# Mutational analysis of a minibinder against a Buchnera amidase

The target was a putative N-acetylmuramoyl-L-alanine amidase from Buchnera aphidicola subsp. Acyrthosiphon pisum, possibly a single domain of it, and the binder was a 74-residue minibinder.

Target sequence: MSKKITILIDAGHGGYDPGAIGIRGLKEKNINIEIALKLEKLLNHDKMFCTILTRHNDSYLSLKKRKQLLKKNQVNFLISIHADSSRKQNVSGASIWIVSKTRINREINNYLKNKSTLLFSKKIENIFKQNKNDFFLKKTILDLQSNNFQKIELDLSKEILKQLEKNTKLNKKYPNYASLGILSSINTPSILIETGFITNILEGKKLKTTNYQNKIANSIYLGLKNYFTKSSYILKK

Starting binder sequence: MRYRYERRDSRYGYSRRFLLDFNGNGDYEYEIFIFDADDLTPEDVRSRFDDDDPIVIFYYDFINDRYIVVVRRR

The two are predicted to dock like this:
């Protein structure tokens, strides 16, 4: 009966890749995993959700390995957790990033040329199996899906930013768009959250603390909860 | 698809049809029609759709010699 929303939580960097280096050598990779684990715990205690993490410890995973989880699992949404940096130490605040339309259009074309194996919804997979060599039908469906995903990404980002603003400074009150590899999956809507600037002295000190990390994780959780509760969402089967 | 059928010789003529529900909430956002081109002109195909069938994509696929038409349903 109950169908859960599967969230893939991507803790950015890890192992040999420290990510950004902040005040007194604070490493982004550690902030990312600590917040990701807190978010996992919140989501797993809610019957609406289940989770998959890219990493549970200080290990390195390539972009390819992180995205391979989207090929093996039916994931409803991907959230990548990062901490930001700037040469200007006074720059601060959390932000959210969404993949650019140009990047997704390129990825759709690459998928259609390379016949890679991806997990789409069961309904789309049935169409693709029944129309295996129909390039233009597939492209039409993927273009329409991409537009739908971008609306989900935008609306969900707005809900998360609304919750984050209650307990943290926002660098920007609406999402940014960029060509980001971790967000470039054509079969899963996704966002990247910059939880704050590790290079800002005050924000870096806060990001290191359990209390602040709990506030960030809870804000992300409440944004997800509010969005999916309001959506008359029939979950993947 | 959660809901699929083919309609022979309805108001659209002979076509393959796909109803798309990306959100899974029972509201179809789009319907895709595929017509073999045969001797059909673009106007022959367009004339099969009216104000209740707002076209959002009209495309001639010359590789497969067919028209692909997407209608907004929501």
């Amino acid at each position: 009966m109950s169908k859960k929303i599967t969230i893939l939580i991507d803790a950015g960097h890890g192992g040999y890749d420290p990510g950004a280096i902040g005040i007194r050598g604070l490493k982004e990779k550690n902030i990312n995993i600590e917040i990701a684990l807190k978010l996992e715990k919140l989501l797993n205690h809610d019957k609406m959700f289940c989770t998959i993490l890219t990493r549970h410890n200080d290990s390195y995973l390539s972009l390819k390995k992180r995205k391979q989880l989207l090929k093996k699992n039916q994931v409803n949404f991907l959230i990548s957790i990062h901490a930001d940096s700037s040469r200007k130490q006074n720059v601060s605040g959390a932000s959210i990033w969404i993949v650019s339309k140009t990047r997704i259009n390129r990825e759709i074309n690459n998928y259609l040329k390379n016949k890679s194996t991806l997990l789409f919804s069961k309904k789309i997979e049935n169409i693709f199996k029944q129309n295996k060599n129909d390039f233009f039908l597939k492209k039409t469906i993927l273009d329409l899906q991409s537009n739908n995903f971008q609306k989900i990404e935008l609306d969900l980002s707005k809900e998360i930013l609304k919750q984050l603003e209650k307990n943290t400074k926002l660098n920007k009150k609406y999402p940014n768009y960029a060509s980001l590899g971790i967000l470039s999956s054509i079969n899963t809507p996704s966002i990247l959250i910059e939880t704050g600037f590790i290079t800002n002295i005050l924000e870096g000190k806060k990001l290191k603390t359990t209390n602040y990390q709990n506030k960030i994780a809870n804000s992300i959780y409440l944004g997800l909860k509010n969005y999916f509760t309001k959506s008359s969402y029939i979950l993947k089967k | 698809m959660r809901y699929r059928y083919e309609r022979r010789d309805s108001r659209y003529g002979y076509s393959r049809r796909f109803l798309l529900d990306f959100n899974g909430n029972g509201d179809y956002e789009y319907e895709i029609f595929i017509f073999d081109a045969d001797d059909l002109t673009p106007e022959d195909v367009r004339s099969r759709f009216d104000d209740d069938d707002p076209i959002v994509i009209f495309y001639y696929d010359f590789i497969n010699d067919r028209y692909i038409v997407v209608v907004r349903r929501r």

The site was a largely helical surface, against which the binder laid its four strands. Binder F18, F22, Y30, I32 and V70 covered a hydrophobic patch formed by target I124, I127, L137, I141 and L144, while binder Y59, D61 and I63 gathered around target F136. Binder R16 and N23 made hydrogen bonds to target N131 and N148, respectively, and binder R66 formed a salt bridge with target D134.

All structures and outcomes described here were computed, and none was measured experimentally. Each variant was made from, and compared with, the working design, meaning the best design up to that point.

1. F18L+N64K left predicted affinity about the same. In the binder's first strand, leucine lay against target I127 and L137 as phenylalanine had, suggesting that this contact did not require an aromatic ring. Binder loop residue N64 had only grazed target D134 and F136; lysine rested against D134 but formed no salt bridge. Binder N23 and N25 gained hydrogen bonds to target Y233 and S232, respectively, while binder I63 lost contact with target F136. The starting sequence remained the working design.

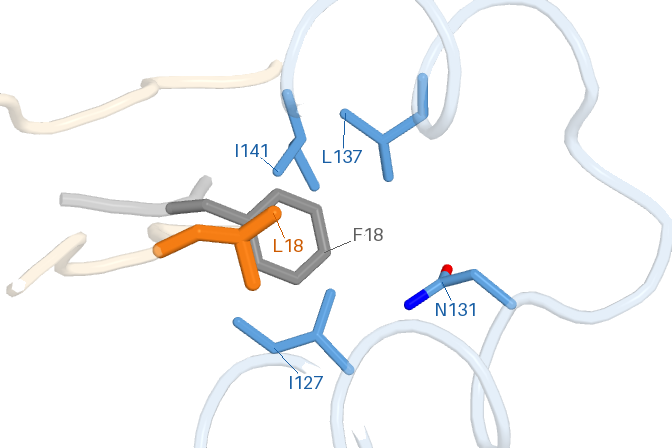
F18L is shown with the old side chain in gray, the new one in orange, and target I127, N131, L137 and I141 in blue. In every panel, a dashed line is a polar contact in that particular model; a bond that most other predictions lack is treated as absent in the text.

2. With R4L+Y59V, predicted affinity was lower. Binder R4, in a loop, had made no lasting contact, whereas Y59 in the third strand had leaned on target F136. The variant could not be placed reliably on the target, so its new contacts were unknown. Valine may have been too short to reach across the interface, although the two mutations were not separated. Neither was kept.

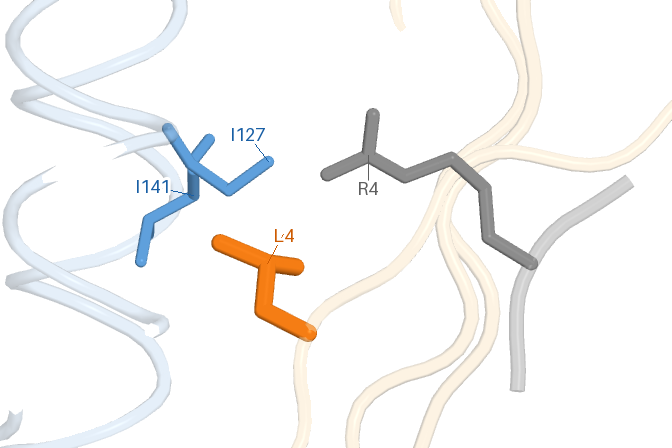
R4L is shown with target I127 and I141, with the old binder superimposed on the new pose.

3. R4E+V70A was expected to enhance affinity greatly. Binder position 4 had no stable target partner as either arginine or glutamate. In the fourth strand, alanine preserved valine's contact with target L144, and binder I32, I57 and Y59 all came to rest against target T140. The smaller side chain plausibly let the sheet settle closer to the target helix, but an effect of the charge reversal could not be excluded. Both mutations entered the working design.

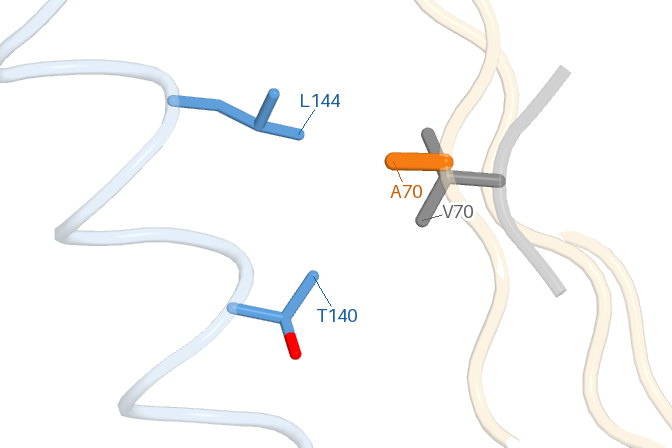
V70A is shown beside target T140 and L144.

4. F22L+I63F produced little change in predicted affinity. At binder loop position 22, leucine retained the contacts with target I124, L144 and Q145 but not with N148. At loop position 63, phenylalanine met target F136 as isoleucine had. Both mutations conserved hydrophobic character, which may explain why they were tolerated. New hydrogen bonds, including one from binder E29 to target N148, brought no net advantage, and the variant was set aside.

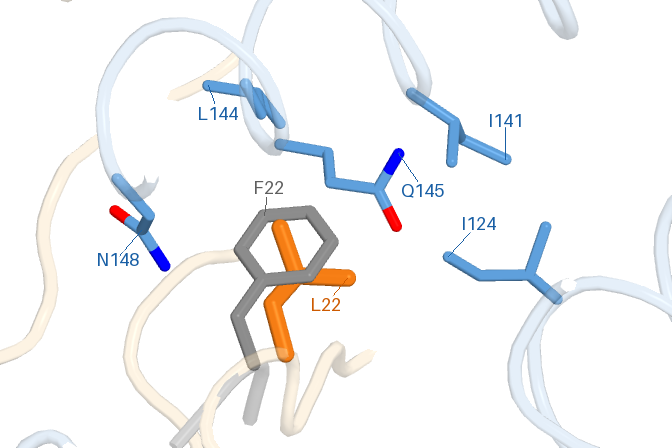
F22L is shown among target I124, I141, L144, Q145 and N148.

5. Predicted affinity was lower for M1E+F22N. In the working design, the binder's N-terminal M1 lay against target K123, I124 and I127, whereas glutamate merely brushed target Q130. Binder N22 kept contact with target N148 but gave up I124, L144 and Q145. The binder shifted, bringing its L20 onto the hydrophobic patch and breaking the hydrogen bond from its N23 to target N148. Replacing nonpolar side chains with polar ones probably left the patch less well covered. The working design was unchanged.

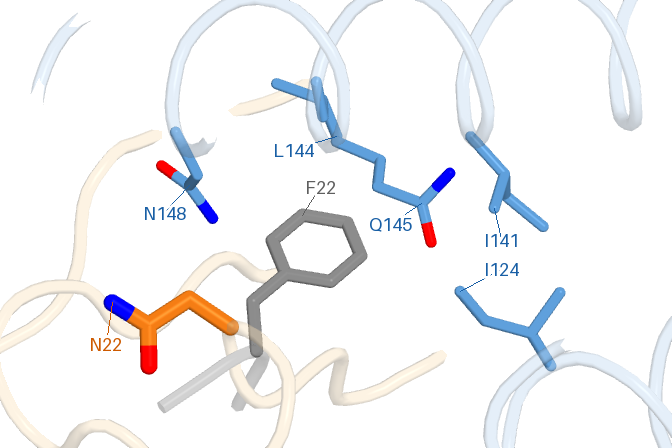
F22N is shown with target I124, I141, L144, Q145 and N148.

6. I57F+R66H was expected to reduce affinity sharply. Binder I57, in the third strand, had fitted against target T140, D143 and L144, and binder R66, in the fourth, had paired with target D134. No dependable binding arrangement emerged for the variant. A rigid phenyl ring might have crowded the helix, and histidine, being shorter and mostly uncharged, would be a poor substitute in a salt bridge. Either could have been responsible, and both were discarded.

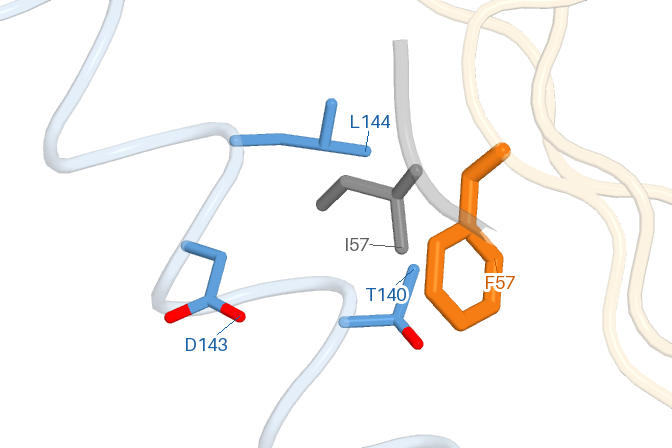
I57F is shown with target T140, D143 and L144.

7. R16E+D65N lowered predicted affinity. Binder R16, in the first strand, had offered a hydrogen bond to target N131 and, in the working design, a salt bridge to target D134. Glutamate made neither, and its negative charge may have been repelled by the aspartate. Binder position 65, in the fourth strand, had no persistent contact before or after, making R16E the likelier cause. Binder F62 and I63 also parted from target F136. The pair was not carried forward.

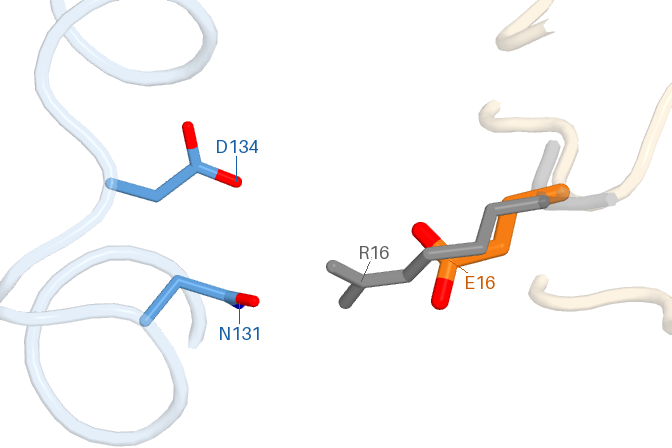
R16E is shown with target N131 and D134.

8. For I34W+R66K, predicted affinity was lower than for the working design. At position 34 in the binder's second strand, tryptophan only skimmed target L137, like the isoleucine before it. Binder K66 lost the salt bridge to target D134 despite retaining a positive charge, perhaps because lysine lacks the reach and forked hydrogen-bonding group of arginine. The binder also moved, losing its hydrogen bonds to target N131 and N148. The added bulk could have contributed too, and neither mutation was retained.

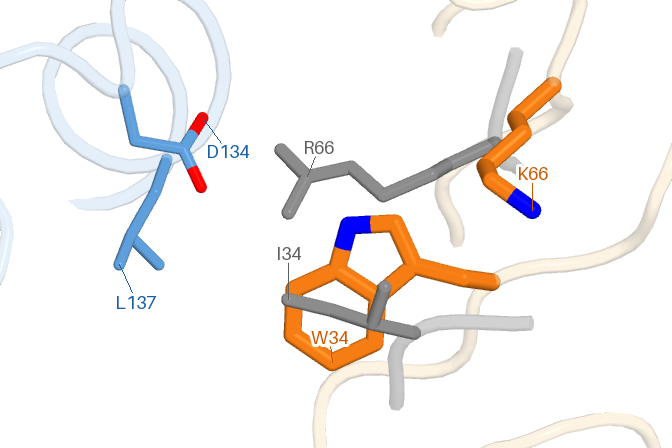
I34W+R66K is shown with target D134 and L137.

9. L20Y alone gave a much lower predicted affinity. Binder L20, in the first strand, had been in light contact with target I127, I141 and L144. Tyrosine engaged the last two more fully, but binder F22 lost target I124 and L144, and binder N23 lost its hydrogen bond to target N148. New contacts with target K123 and F149 evidently did not compensate. The larger side chain appeared to displace the neighboring binder loop from the patch, and leucine was kept.

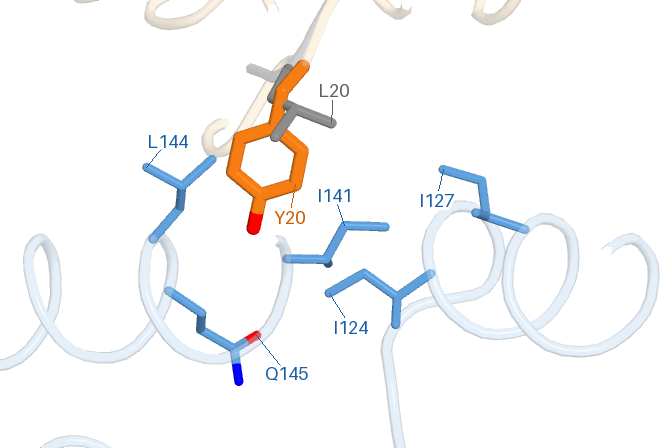
L20Y is shown among target I124, I127, I141, L144 and Q145.

10. A large reduction in affinity was predicted for L20V+I32Y. Binder L20 had sat just at the hydrophobic patch, while I32, in the second strand, had pressed on target L137, T140 and L144. The variant's position on the target was too uncertain for contacts to be assigned. Burying a tyrosine hydroxyl in this mostly nonpolar region may have been costly, or the shorter, branched valine may have fitted poorly. The working design stayed as it was.

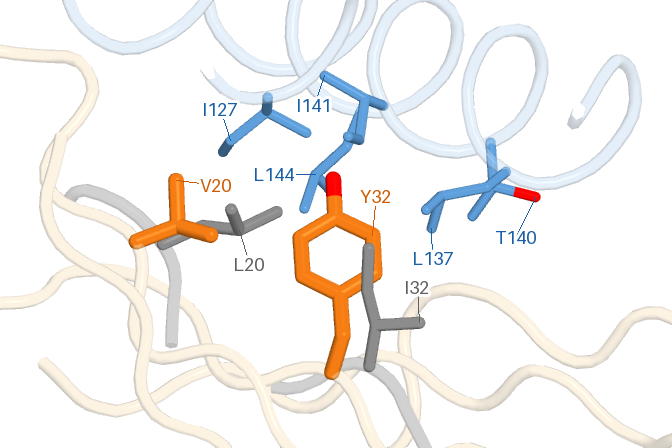
L20V+I32Y is shown with target I127, L137, T140, I141 and L144.

11. M1E on its own was expected to leave affinity essentially unchanged. The binder's N terminus let go of target K123, I124 and I127, and binder F22 lost target N148, while binder N23 picked up target L235. The methionine contacts therefore seemed dispensable, which pointed to F22N as the main liability in variant 5. The mutation was not adopted.

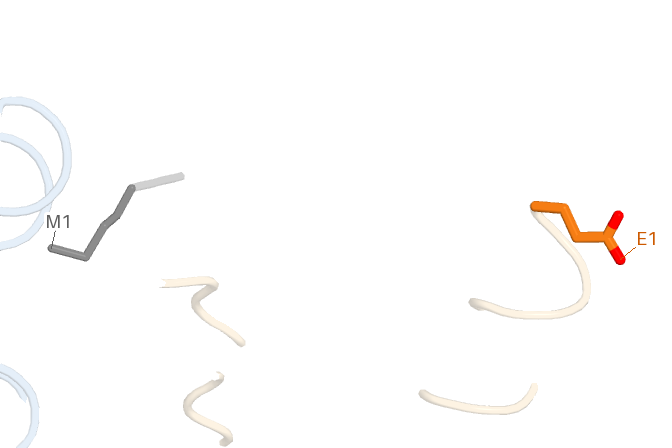
M1E is shown with the old binder superimposed on the new pose and no target residue near enough to be drawn.

12. Predicted affinity was higher with Y59R. In the working design, this third-strand tyrosine lay against target K139 and T140 and donated a hydrogen bond to target D143. Arginine ran along target F136 and K139, hydrogen-bonded to T140 and formed a salt bridge with D143. Its long aliphatic stem and charged tip apparently suited this mixed surface well enough to outweigh the nearby positive charge of target K139. Y59R joined the working design.

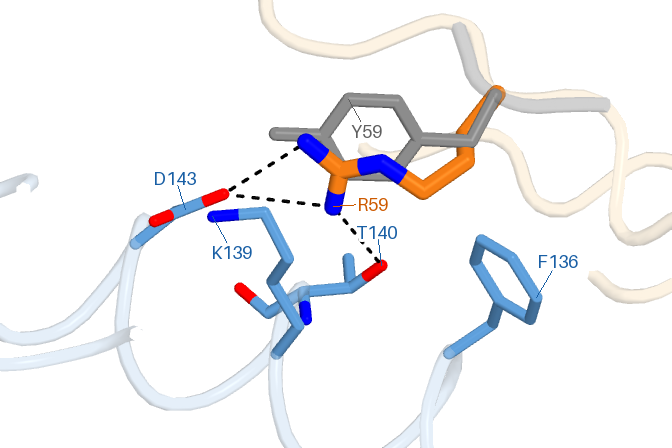
Y59R is shown with target F136, K139, T140 and D143.

13. G24F+I32F had about the same predicted affinity as the working design. Binder loop residue G24 had scarcely reached target I234, whereas phenylalanine settled among target N76, F77, I152, P189 and F228. Binder F32 kept target L144 but exchanged L137 and T140 for I141. The binder changed position, and its I57 came away from target T140. Gains on the new surface may have been offset by losses along the helix, and the variant was not kept.

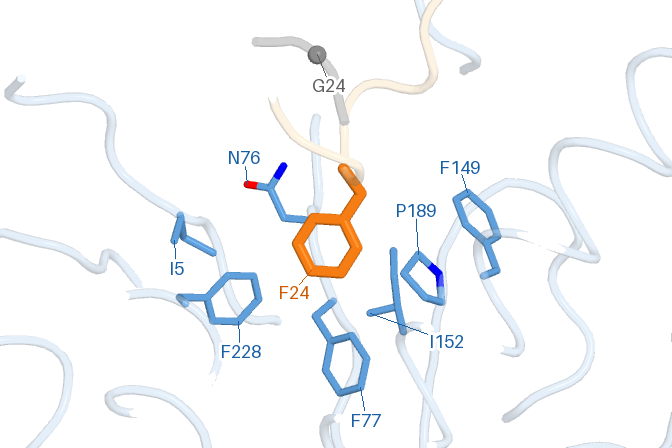
G24F is shown with target residues including N76, F77, I152, P189 and F228, with the old binder superimposed on the new pose.

14. Y5R made no appreciable difference to predicted affinity. This position, in a helical segment near the binder's N terminus, did not consistently touch the target as either residue. Elsewhere, binder R16 gained a salt bridge to target D134 and binder D21 met target K236, while binder N23 left target Y233. These changes brought no evident benefit, and tyrosine was retained.

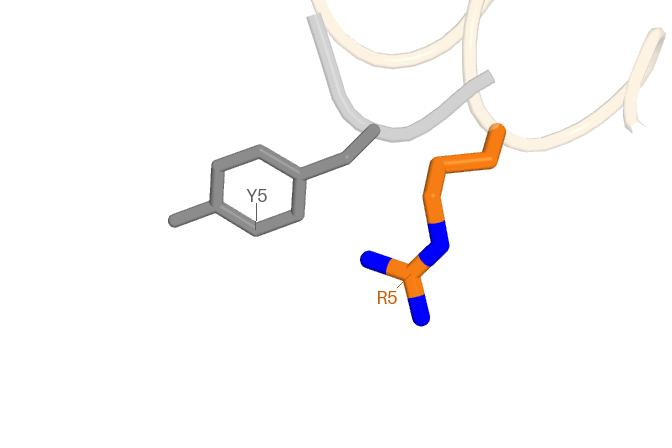
Y5R is shown with the old binder overlaid on the new pose and no target residue within drawing distance.

15. F18Y+N64R was expected to enhance affinity. In the binder's first strand, tyrosine maintained phenylalanine's contacts with target I127 and L137. Binder N64 had only just reached target D134, but arginine lay against it and formed a salt bridge, which lysine had not done in variant 1. That ion pair was the more plausible source of the gain, although neither mutation was tested alone. Both were carried forward.

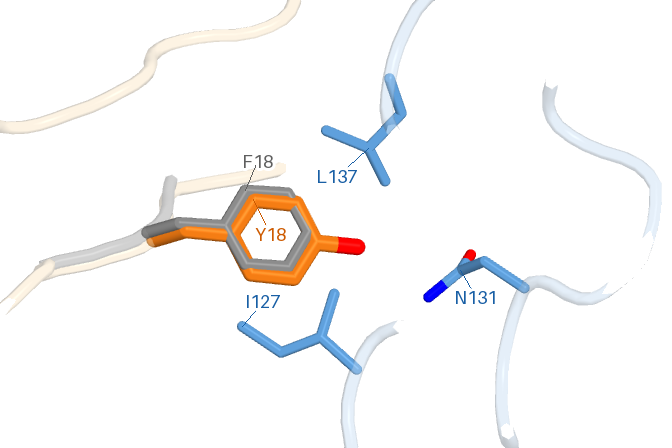
F18Y is shown beside target I127, N131 and L137.

The best design overall was variant 15, carrying R4E+F18Y+Y59R+N64R+V70A. Its predicted affinity was much higher than that of the starting design, and its interface was modelled with moderate confidence.

Final binder sequence: MRYEYERRDSRYGYSRRYLLDFNGNGDYEYEIFIFDADDLTPEDVRSRFDDDDPIVIFRYDFIRDRYIVAVRRR

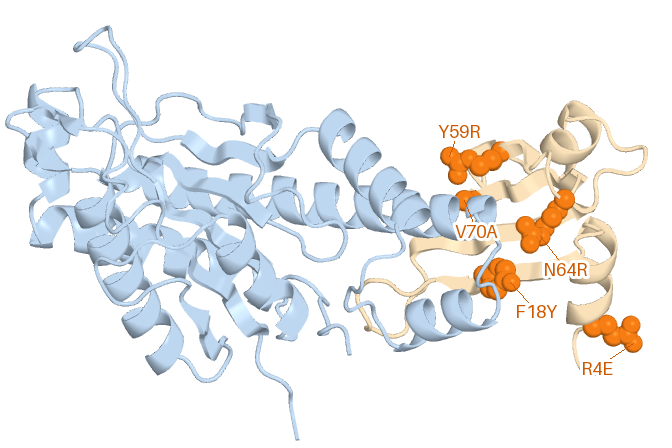
The final complex is shown with the target in pale blue, the binder in pale orange and the side chains that differ from the start as orange spheres.

The predictions favored a binder with a closely fitting nonpolar center: moderately sized aliphatic side chains at binder positions 20, 32 and 57, and a small one at 70, facing the helix that bears target T140 and L144. Binder position 18 accepted leucine or an aromatic ring against target I127 and L137, and position 22 suited phenylalanine or leucine against target I124 and L144. Around this center, the predictions favored arginine at binder position 59 for target D143, and at 16, 64 and 66 for the target loop holding N131 and D134. They argued against tyrosine at binder position 20 and, less directly because the mutations came in pairs, against a small polar residue at 22, tyrosine at 32, bulky rings at 34 and 57, a short side chain at 59, an acid at 16, and lysine or histidine at 66.